The target is a bacterial DUF305 domain-containing protein, or possibly one domain of it: MANAKQIANAVAGSYGKDAGDGLLKLLAGHWGAVKALTDSAKSKSVAGEDKAMNDLGMNAGAIAKFLAGANPNWKESDLDSALLMHGGDHRKQVDLMMSRAPKGEQGAAWTEMQHHMDMIADALADGIAKQFPDKAN

The starting design is a minibinder of 66 residues: QSFQERLDELRRVIRGDTPDMQAAYRRARHYILGNDDDDDDDDDDDDDLSDDDIYEALLALAEYPI

In silico complex, binder last:
């Protein structure tokens, strides 16, 4: 949750406190869905994992819609796709670790997730810079 | 905080390049990168890590933004 507050604060700097608070609530929903996924994997409940993934996907759609509403350089479909891919990274990581998969497979999944997070970080920051070009220098 | 500093911070936070994330990463290290930065393995206690230990490592990693 601490990282979610930092993201929300950075967004609030360009879009105001209400936008930051709205995003924070959505990011809390993301964390809650990932926790439910992790709980289900620990209890070996495939049905629980499927439900958590559905919740994570609905939350991803809400985040994408919220952000795209604030900045035209943030296309809703692109954000939704990136966030769904990130949700899939969570499931892969959870399943590989709980099954004690070979460490090479666990490390590869981690590396793939980090590449996707690099893309998301750049997409969000670049979109803000494009919307406020006089401030971006 | 300047505009550029805020964007740089946003990039770092989303990437997990923060002290809190680095600490969570070090705690989970044995299970994620596929290498144990090994001490010589002259005991086998590492093989007995519980599902609870793995679960806690996963929760620490789930602090990743988005």
């Amino acid at each position: 949750m601490a990282n979610a507050k930092q993201i929300a604060n950075a967004v609030a700097g360009s879009y105001g406190k209400d936008a930051g608070d709205g995003l924070l609530k959505l990011l809390a929903g993301h964390w809650g869905a990932v926790k439910a996924l992790t709980d289900s994997a620990k209890s070996k409940s495939v049905a629980g994992e499927d439900k958590a993934m559905n919740d994570l996907g609905m939350n991803a759609g809400a985040i994408a819609k919220f952000l795209a509403g604030a900045n035209p350089n943030w296309k809703e479909s692109d954000l939704d796709s990136a966030l769904l891919m990130h949700g899939g990274d969570h499931r892969k990581q959870v399943d590989l670790m709980m099954s004690r998969a070979p460490k090479g497979e666990q490390g590869a999944a981690w590396t793939e997730m980090q590449h996707h997070m690099d893309m998301i970080a750049d997409a969000l920051a670049d979109g803000i810079a494009k919307q406020f070009p006089d401030k971006a220098n | 905080q300047s505009f550029q500093e805020r964007l740089d911070e946003l990039r770092r936070v989303i990437r997990g390049d923060t002290p809190d994330m680095q600490a969570a990463y070090r705690r989970a290290r044995h299970y994620i990168l596929g290498n144990d930065d090994d001490d010589d393995d002259d005991d086998d206690d590492d093989d007995d890590l519980s599902d609870d230990d793995i679960y806690e490592a996963l929760l620490a990693l789930a602090e990743y933004p988005i």

The site is mostly helical. The binder's first helix lies along a largely nonpolar strip of the target that includes I7, A10, I128 and F132, with acidic D118, D122 and D126 beside it. The second and third helices cover a neighboring surface around target T38, M97 and W110. Every structure and every change in binding described here is computed, and none is measured. Each round makes one substitution in the binder and is compared with the incumbent, the best design so far.

What does L10Y do in the binder's first helix? The calculation disfavors it. Leucine rests on target I7 and A10, whereas tyrosine leaves I7 and spreads across A10, V11, L124, A125 and I128. Nearby, binder R6 loses its hydrogen bond to target S14 and its packing on A10 and G13. The larger ring may gain its extra reach at a neighbor's expense.

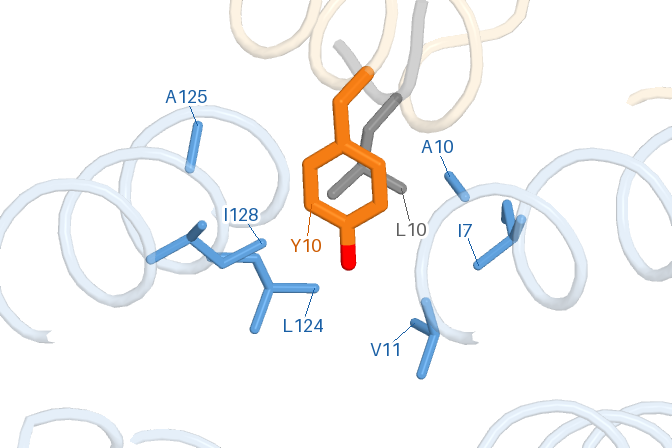
L10Y is shown with target I7, A10, V11, L124, A125 and I128, with the old side chain gray, the new one orange and target residues blue. The close-ups each come from a single predicted structure, whose polar contacts are dashed; the text follows the consensus of the predictions, so the two can differ.

How does G34S fare in the loop after the second helix? The calculation is indifferent to it. Glycine only grazes target K103, and serine settles against it. A small added contact with a flexible lysine seems to be worth little, and the starting design remains the incumbent.

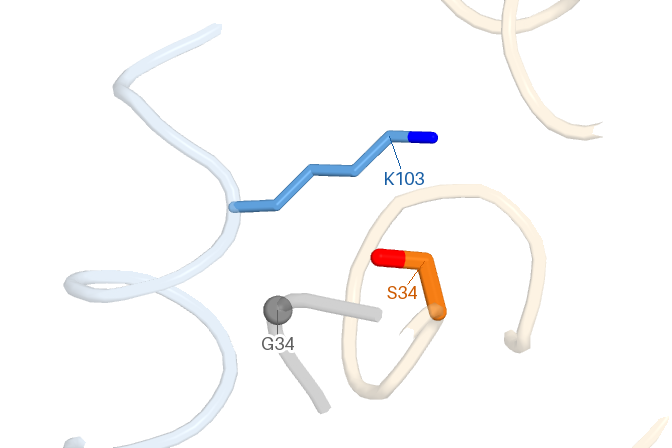
G34S appears beside target K103, with the old binder overlaid on the new pose.

What about Y25H, in the second helix? This substitution is neither favored nor disfavored. Tyrosine lies against target W110, which the smaller, more polar histidine hardly reaches. New contacts elsewhere may compensate, including a hydrogen bond from the backbone of binder Y31 to target K103 and packing of binder I32 on target Q106. Tyrosine stays.

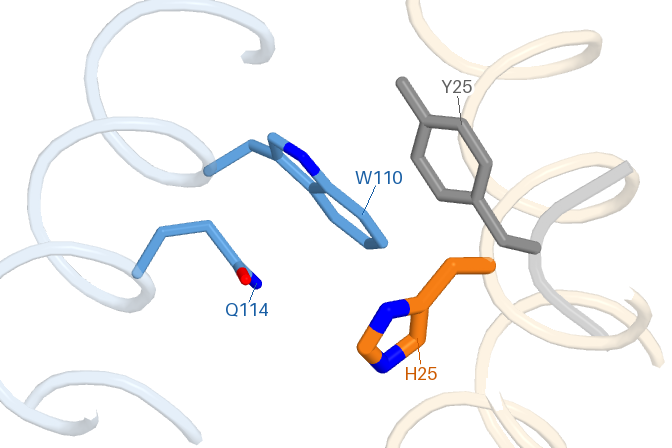
Y25H is drawn with target W110 and Q114.

What happens with L61A in the third helix? It is disfavored by the calculation. Alanine still touches target W110, as leucine does, but binder L58 loses contact with target Q93. A lone methyl group presumably covers much less of the tryptophan, so a contact can survive while losing much of its value.

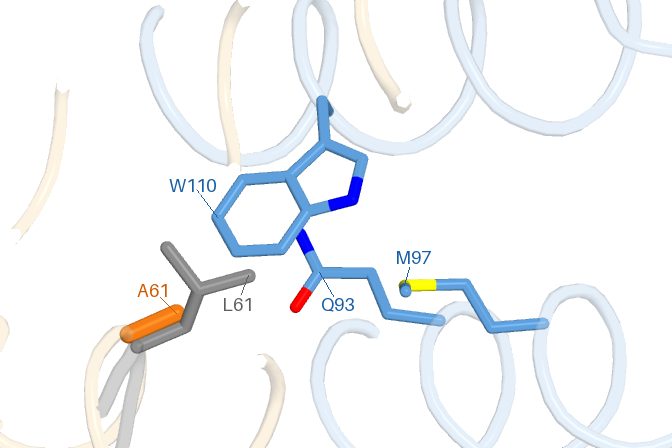
L61A is seen with target Q93, M97 and W110.

How does the third helix respond to Y55E? The calculation disfavors the change. Tyrosine lies across target T38, D39 and K42 and hydrogen-bonds to D39. Glutamate keeps only K42, forming a salt bridge with it, while binder D52 loses its own bridge to that lysine. The design thus appears to trade one ion pair for another and give up the ring's packing and hydrogen bond.

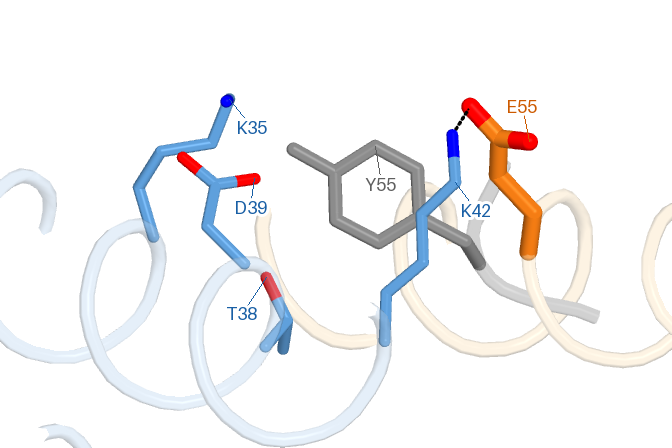
Y55E is shown with target K35, T38, D39 and K42.

What comes of I32Q, in the second helix? The calculation finds little difference. Isoleucine contacts target M97 and W110 and shares a backbone hydrogen bond with G107. Glutamine retains only M97, although binder L33 now leans on target K103. The contacts do not make clear why these losses cost so little, and isoleucine is kept.

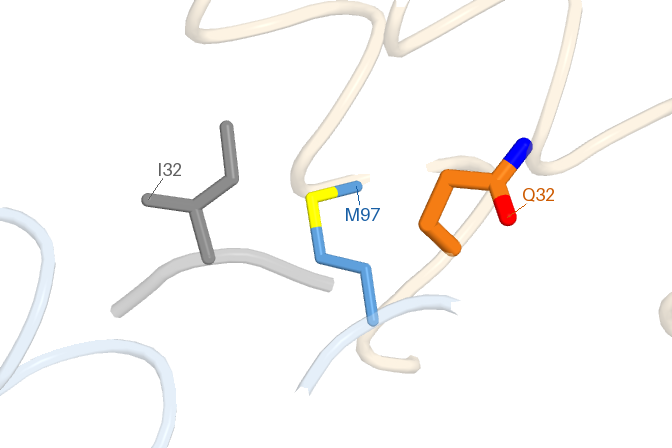
I32Q appears with target M97, the old binder being superimposed on the new pose.

Back at position 25, what does Y25F do? The calculation favors it, and this design becomes the incumbent. Phenylalanine sits against target W110 just as tyrosine does, without the hydroxyl. Farther away, binder E9 gains a hydrogen bond to target Q6 and binder L10 reaches target L124 and A125, while binder L58 leaves target T38. A fully nonpolar ring may suit the tryptophan better than tyrosine or histidine, though the distant shifts could also contribute.

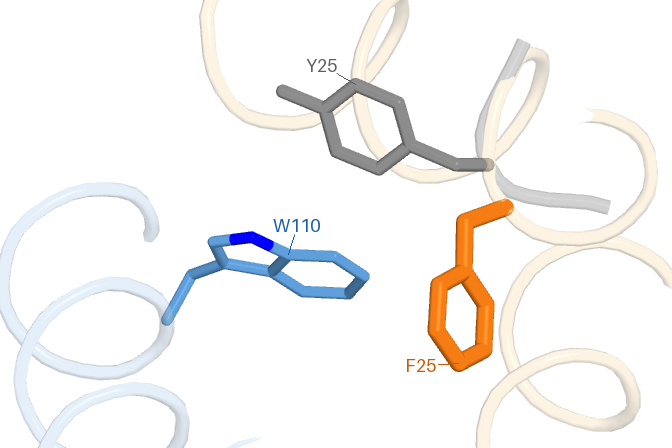
Y25F is drawn next to target W110.

With F25 now in place, how does F3Y fare near the start of the first helix? It is disfavored. Phenylalanine nestles among target I128, A129, F132, K135 and A136. Tyrosine adds a hydrogen bond to the backbone of I128 but leaves A129, and binder R6 loses its bond to the backbone of target A10. Accommodating a hydroxyl on this mostly nonpolar patch probably disturbs the fit.

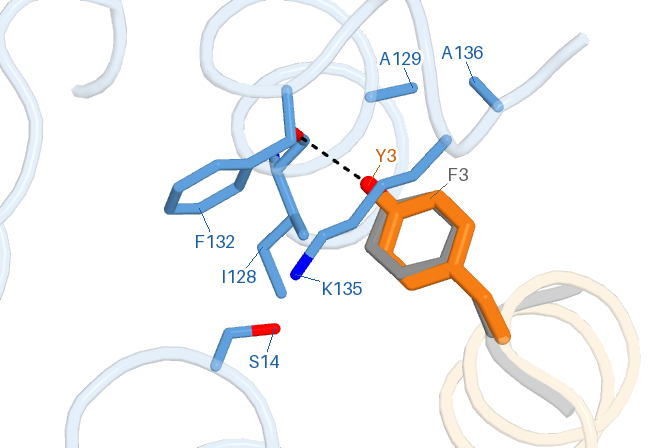
F3Y is shown with target S14, I128, A129, F132, K135 and A136.

What is the effect of L58F in the third helix? The calculation disfavors this substitution. Leucine fits against target Q93, V94, M97 and M98, while phenylalanine gives up M98 and adds T38 and H90. Binder E9 and L10 also lose the contacts they acquired with Y25F. The bulkier ring may shift the binder enough to loosen its first helix.

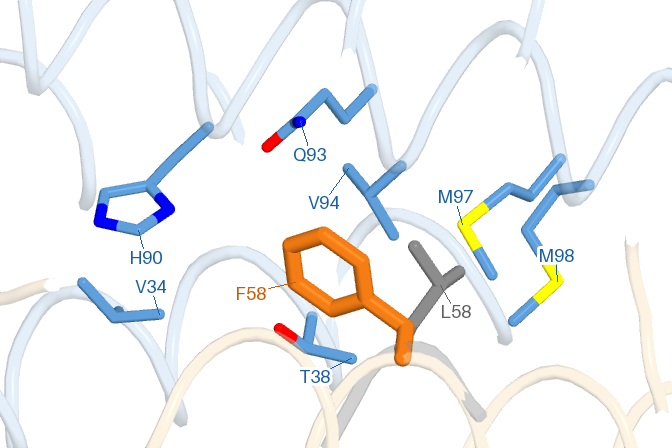
L58F is seen with target V34, T38, H90, Q93, V94, M97 and M98.

What does Y64R do in the binder's tail? The result is a tie in the calculation, so tyrosine stays. In the incumbent it rests on target H86, M113 and M117. Arginine loses H86, keeps both methionines and hydrogen-bonds to Q114. Its long hydrocarbon stem can plausibly stand in for part of the ring while its tip finds a polar partner.

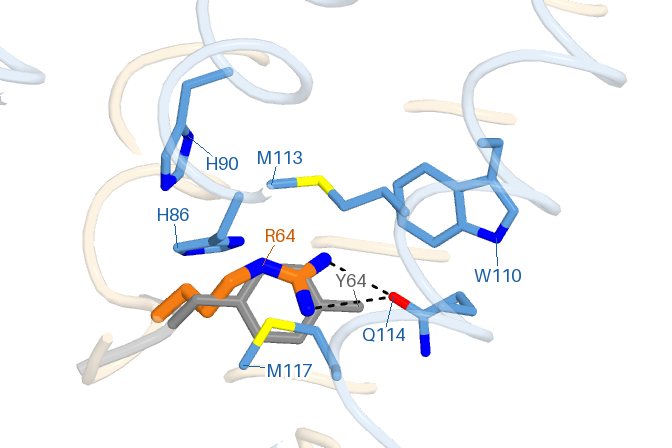
Y64R is drawn with target H86, H90, W110, M113, Q114 and M117.

How does F25W compare with the incumbent? It is disfavored by the calculation. Tryptophan keeps the contact with target W110 and extends to Q114, but binder A28 comes away from W110. In the first helix, L10 and I14 lose target A125 and I120, respectively. The double ring may be too large for a position where all three single rings fare better.

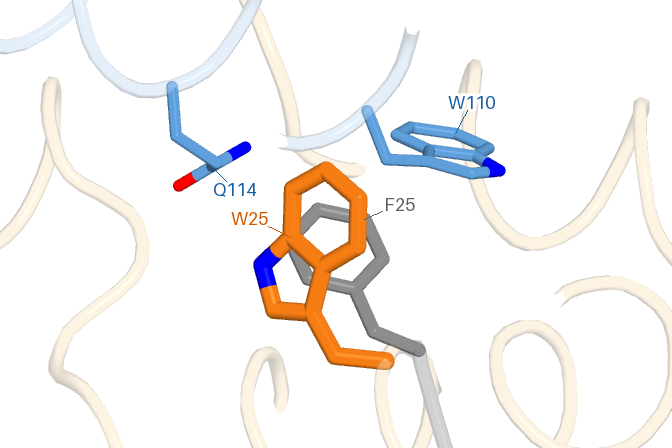
F25W appears with target W110 and Q114.

What happens with F3E? The calculation disfavors it. Glutamate touches only target K135, abandoning the phenylalanine's contacts with I128, A129, F132 and A136. A charged side chain is a poor match for those nonpolar residues. Together with F3Y, this suggests that the patch prefers a ring with no polar group.

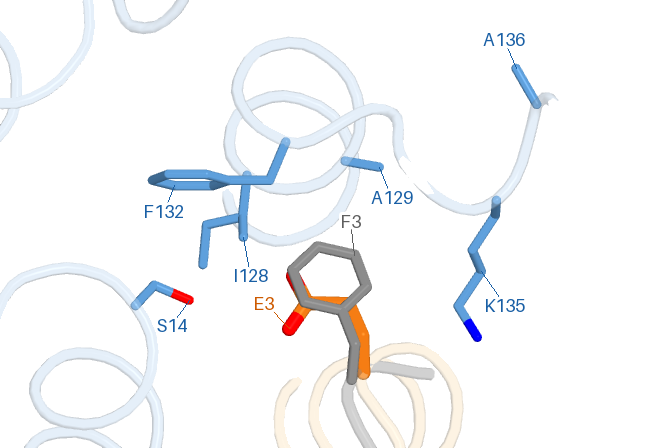
F3E is shown with target S14, I128, A129, F132, K135 and A136.

How does R11Y play out in the first helix? It is strongly disfavored. Arginine lies over target A121 and A125 and forms salt bridges with both D122 and D126. Tyrosine touches A121 and D122 and hydrogen-bonds to the latter, but cannot replace either ion pair. Binder F3, R6 and L10 lose contacts too, suggesting that the positive charge helps seat the whole helix beside the target's aspartates.

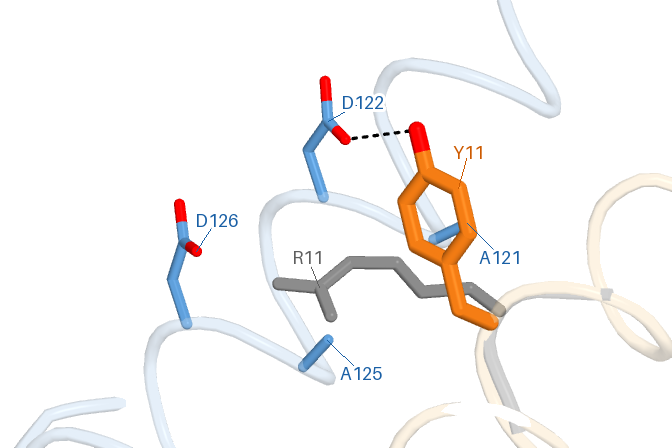
R11Y is seen with target A121, D122, A125 and D126.

What does I54Y do in the third helix? The calculation favors it, and the design carrying Y25F/I54Y becomes the incumbent. Isoleucine contacts target M97, M98 and R100, and tyrosine keeps M97 and R100. Elsewhere, binder L58 regains target T38 and binder Y64 hydrogen-bonds to target W110, although binder Y31 and D51 lose some packing. A flat ring can lie well against methionine and arginine, which may matter more than the loss of M98.

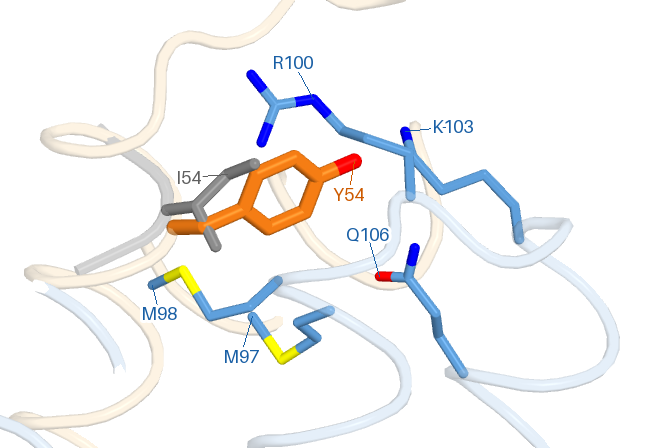
I54Y is drawn with target M97, M98, R100, K103 and Q106.

On this new incumbent, what is the effect of Y64E? The calculation strongly disfavors it, with some doubt because the variant cannot be placed reliably on the target. Tyrosine sits on target H86, M113 and M117 and hydrogen-bonds to W110, but no contacts can be assigned to glutamate. Since arginine is tolerated in an earlier round, the trouble may be shorter reach or negative charge, rather than charge of any kind.

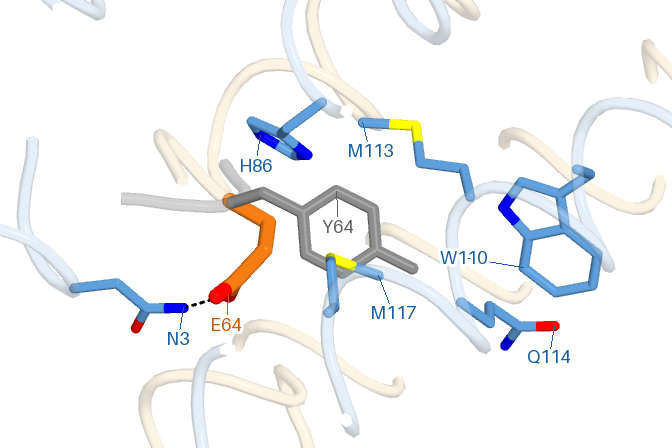
Y64E is shown with target N3, H86, W110, M113, Q114 and M117.

How does R6Y fare in the first helix? This substitution is disfavored. Tyrosine preserves arginine's hydrogen bonds to target S14 and the backbone of A10, but loses its packing on G13. Binder E9 also parts from target Q6, and binder L10 from target A10 and L124. The rigid ring may make the same bonds only by displacing its neighbors.

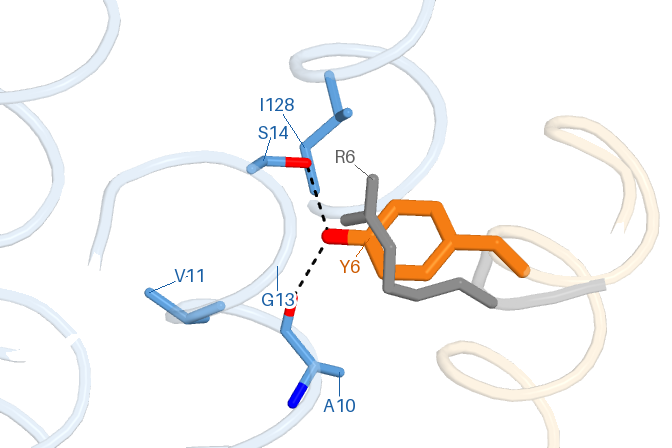
R6Y appears with target A10, V11, G13, S14 and I128.

What about S50T, just before the third helix? The calculation has no preference. Both serine and threonine merely brush target R100, so the added methyl group seems to have little to act on at this edge of the interface. Serine stays.

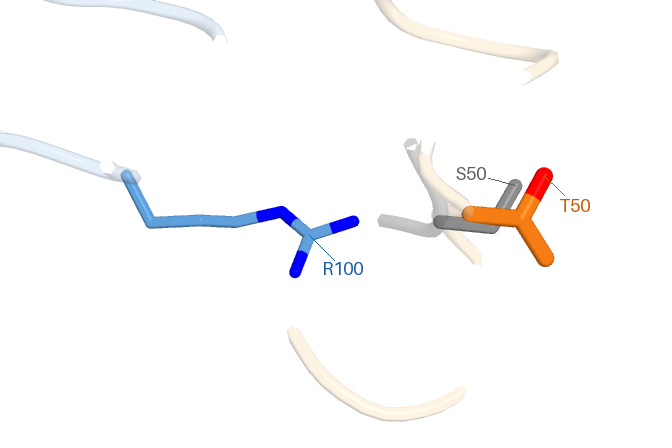
S50T is drawn beside target R100.

What does I32V do in the second helix? It is strongly disfavored by the calculation. In the incumbent, isoleucine contacts target M97, Q106 and W110. Valine keeps M97 alone and gains a hydrogen bond from its backbone to K103, while binder Y64 loses its bond to target W110. Valine may be too short for this space, but glutamine also loses W110 in an earlier design at little cost, so the contacts do not fully explain the size of the drop.

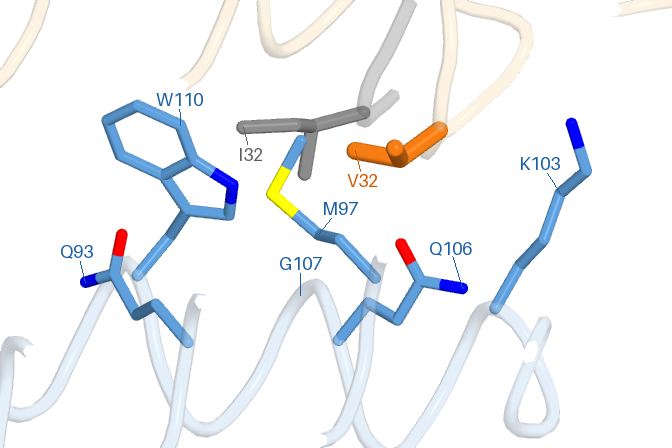
I32V is seen with target Q93, M97, K103, Q106, G107 and W110.

Which design is best overall? It is the one carrying Y25F/I54Y, which the calculation strongly favors over the starting design and models with a confident interface: QSFQERLDELRRVIRGDTPDMQAAFRRARHYILGNDDDDDDDDDDDDDLSDDDYYEALLALAEYPI

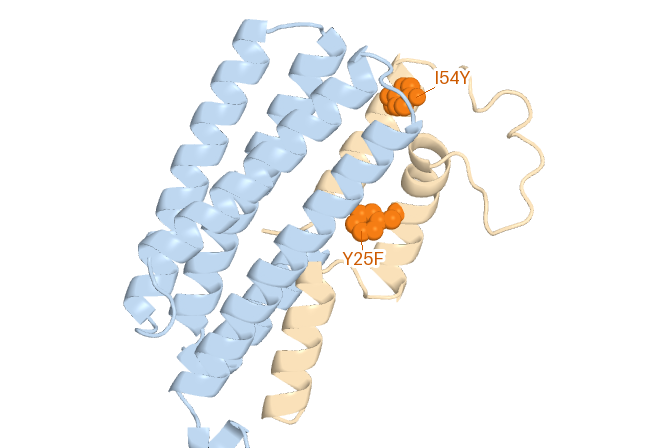
The whole final complex is shown with the target pale blue, the binder pale orange and the side chains that differ from the start as orange spheres.

What does this target want from a binder? Along the first helix, the predictions favor phenylalanine at position 3 against target I128 and F132, and leucine over tyrosine at 10. They favor arginine at 6, by target S14, and especially at 11, where it pairs with target D122 and D126.

Around target W110 and M97, they favor phenylalanine at binder position 25, isoleucine or possibly glutamine at 32, and leucine at 58 and 61. Tyrosine is preferred at 54, against target M97 and R100, and at 55, where it bonds to target D39. Position 64 suits tyrosine or arginine reaching target M113 and M117, while the small changes at 34 and 50 matter little.

The predictions argue against glutamate in place of the rings at 3, 55 and 64, against shortening 32 or 61, and against removing the charge at 11. They also disfavor larger rings at 3 and 25 and new rings at 6, 10 and 58, where an added or preserved contact comes with losses elsewhere in the interface.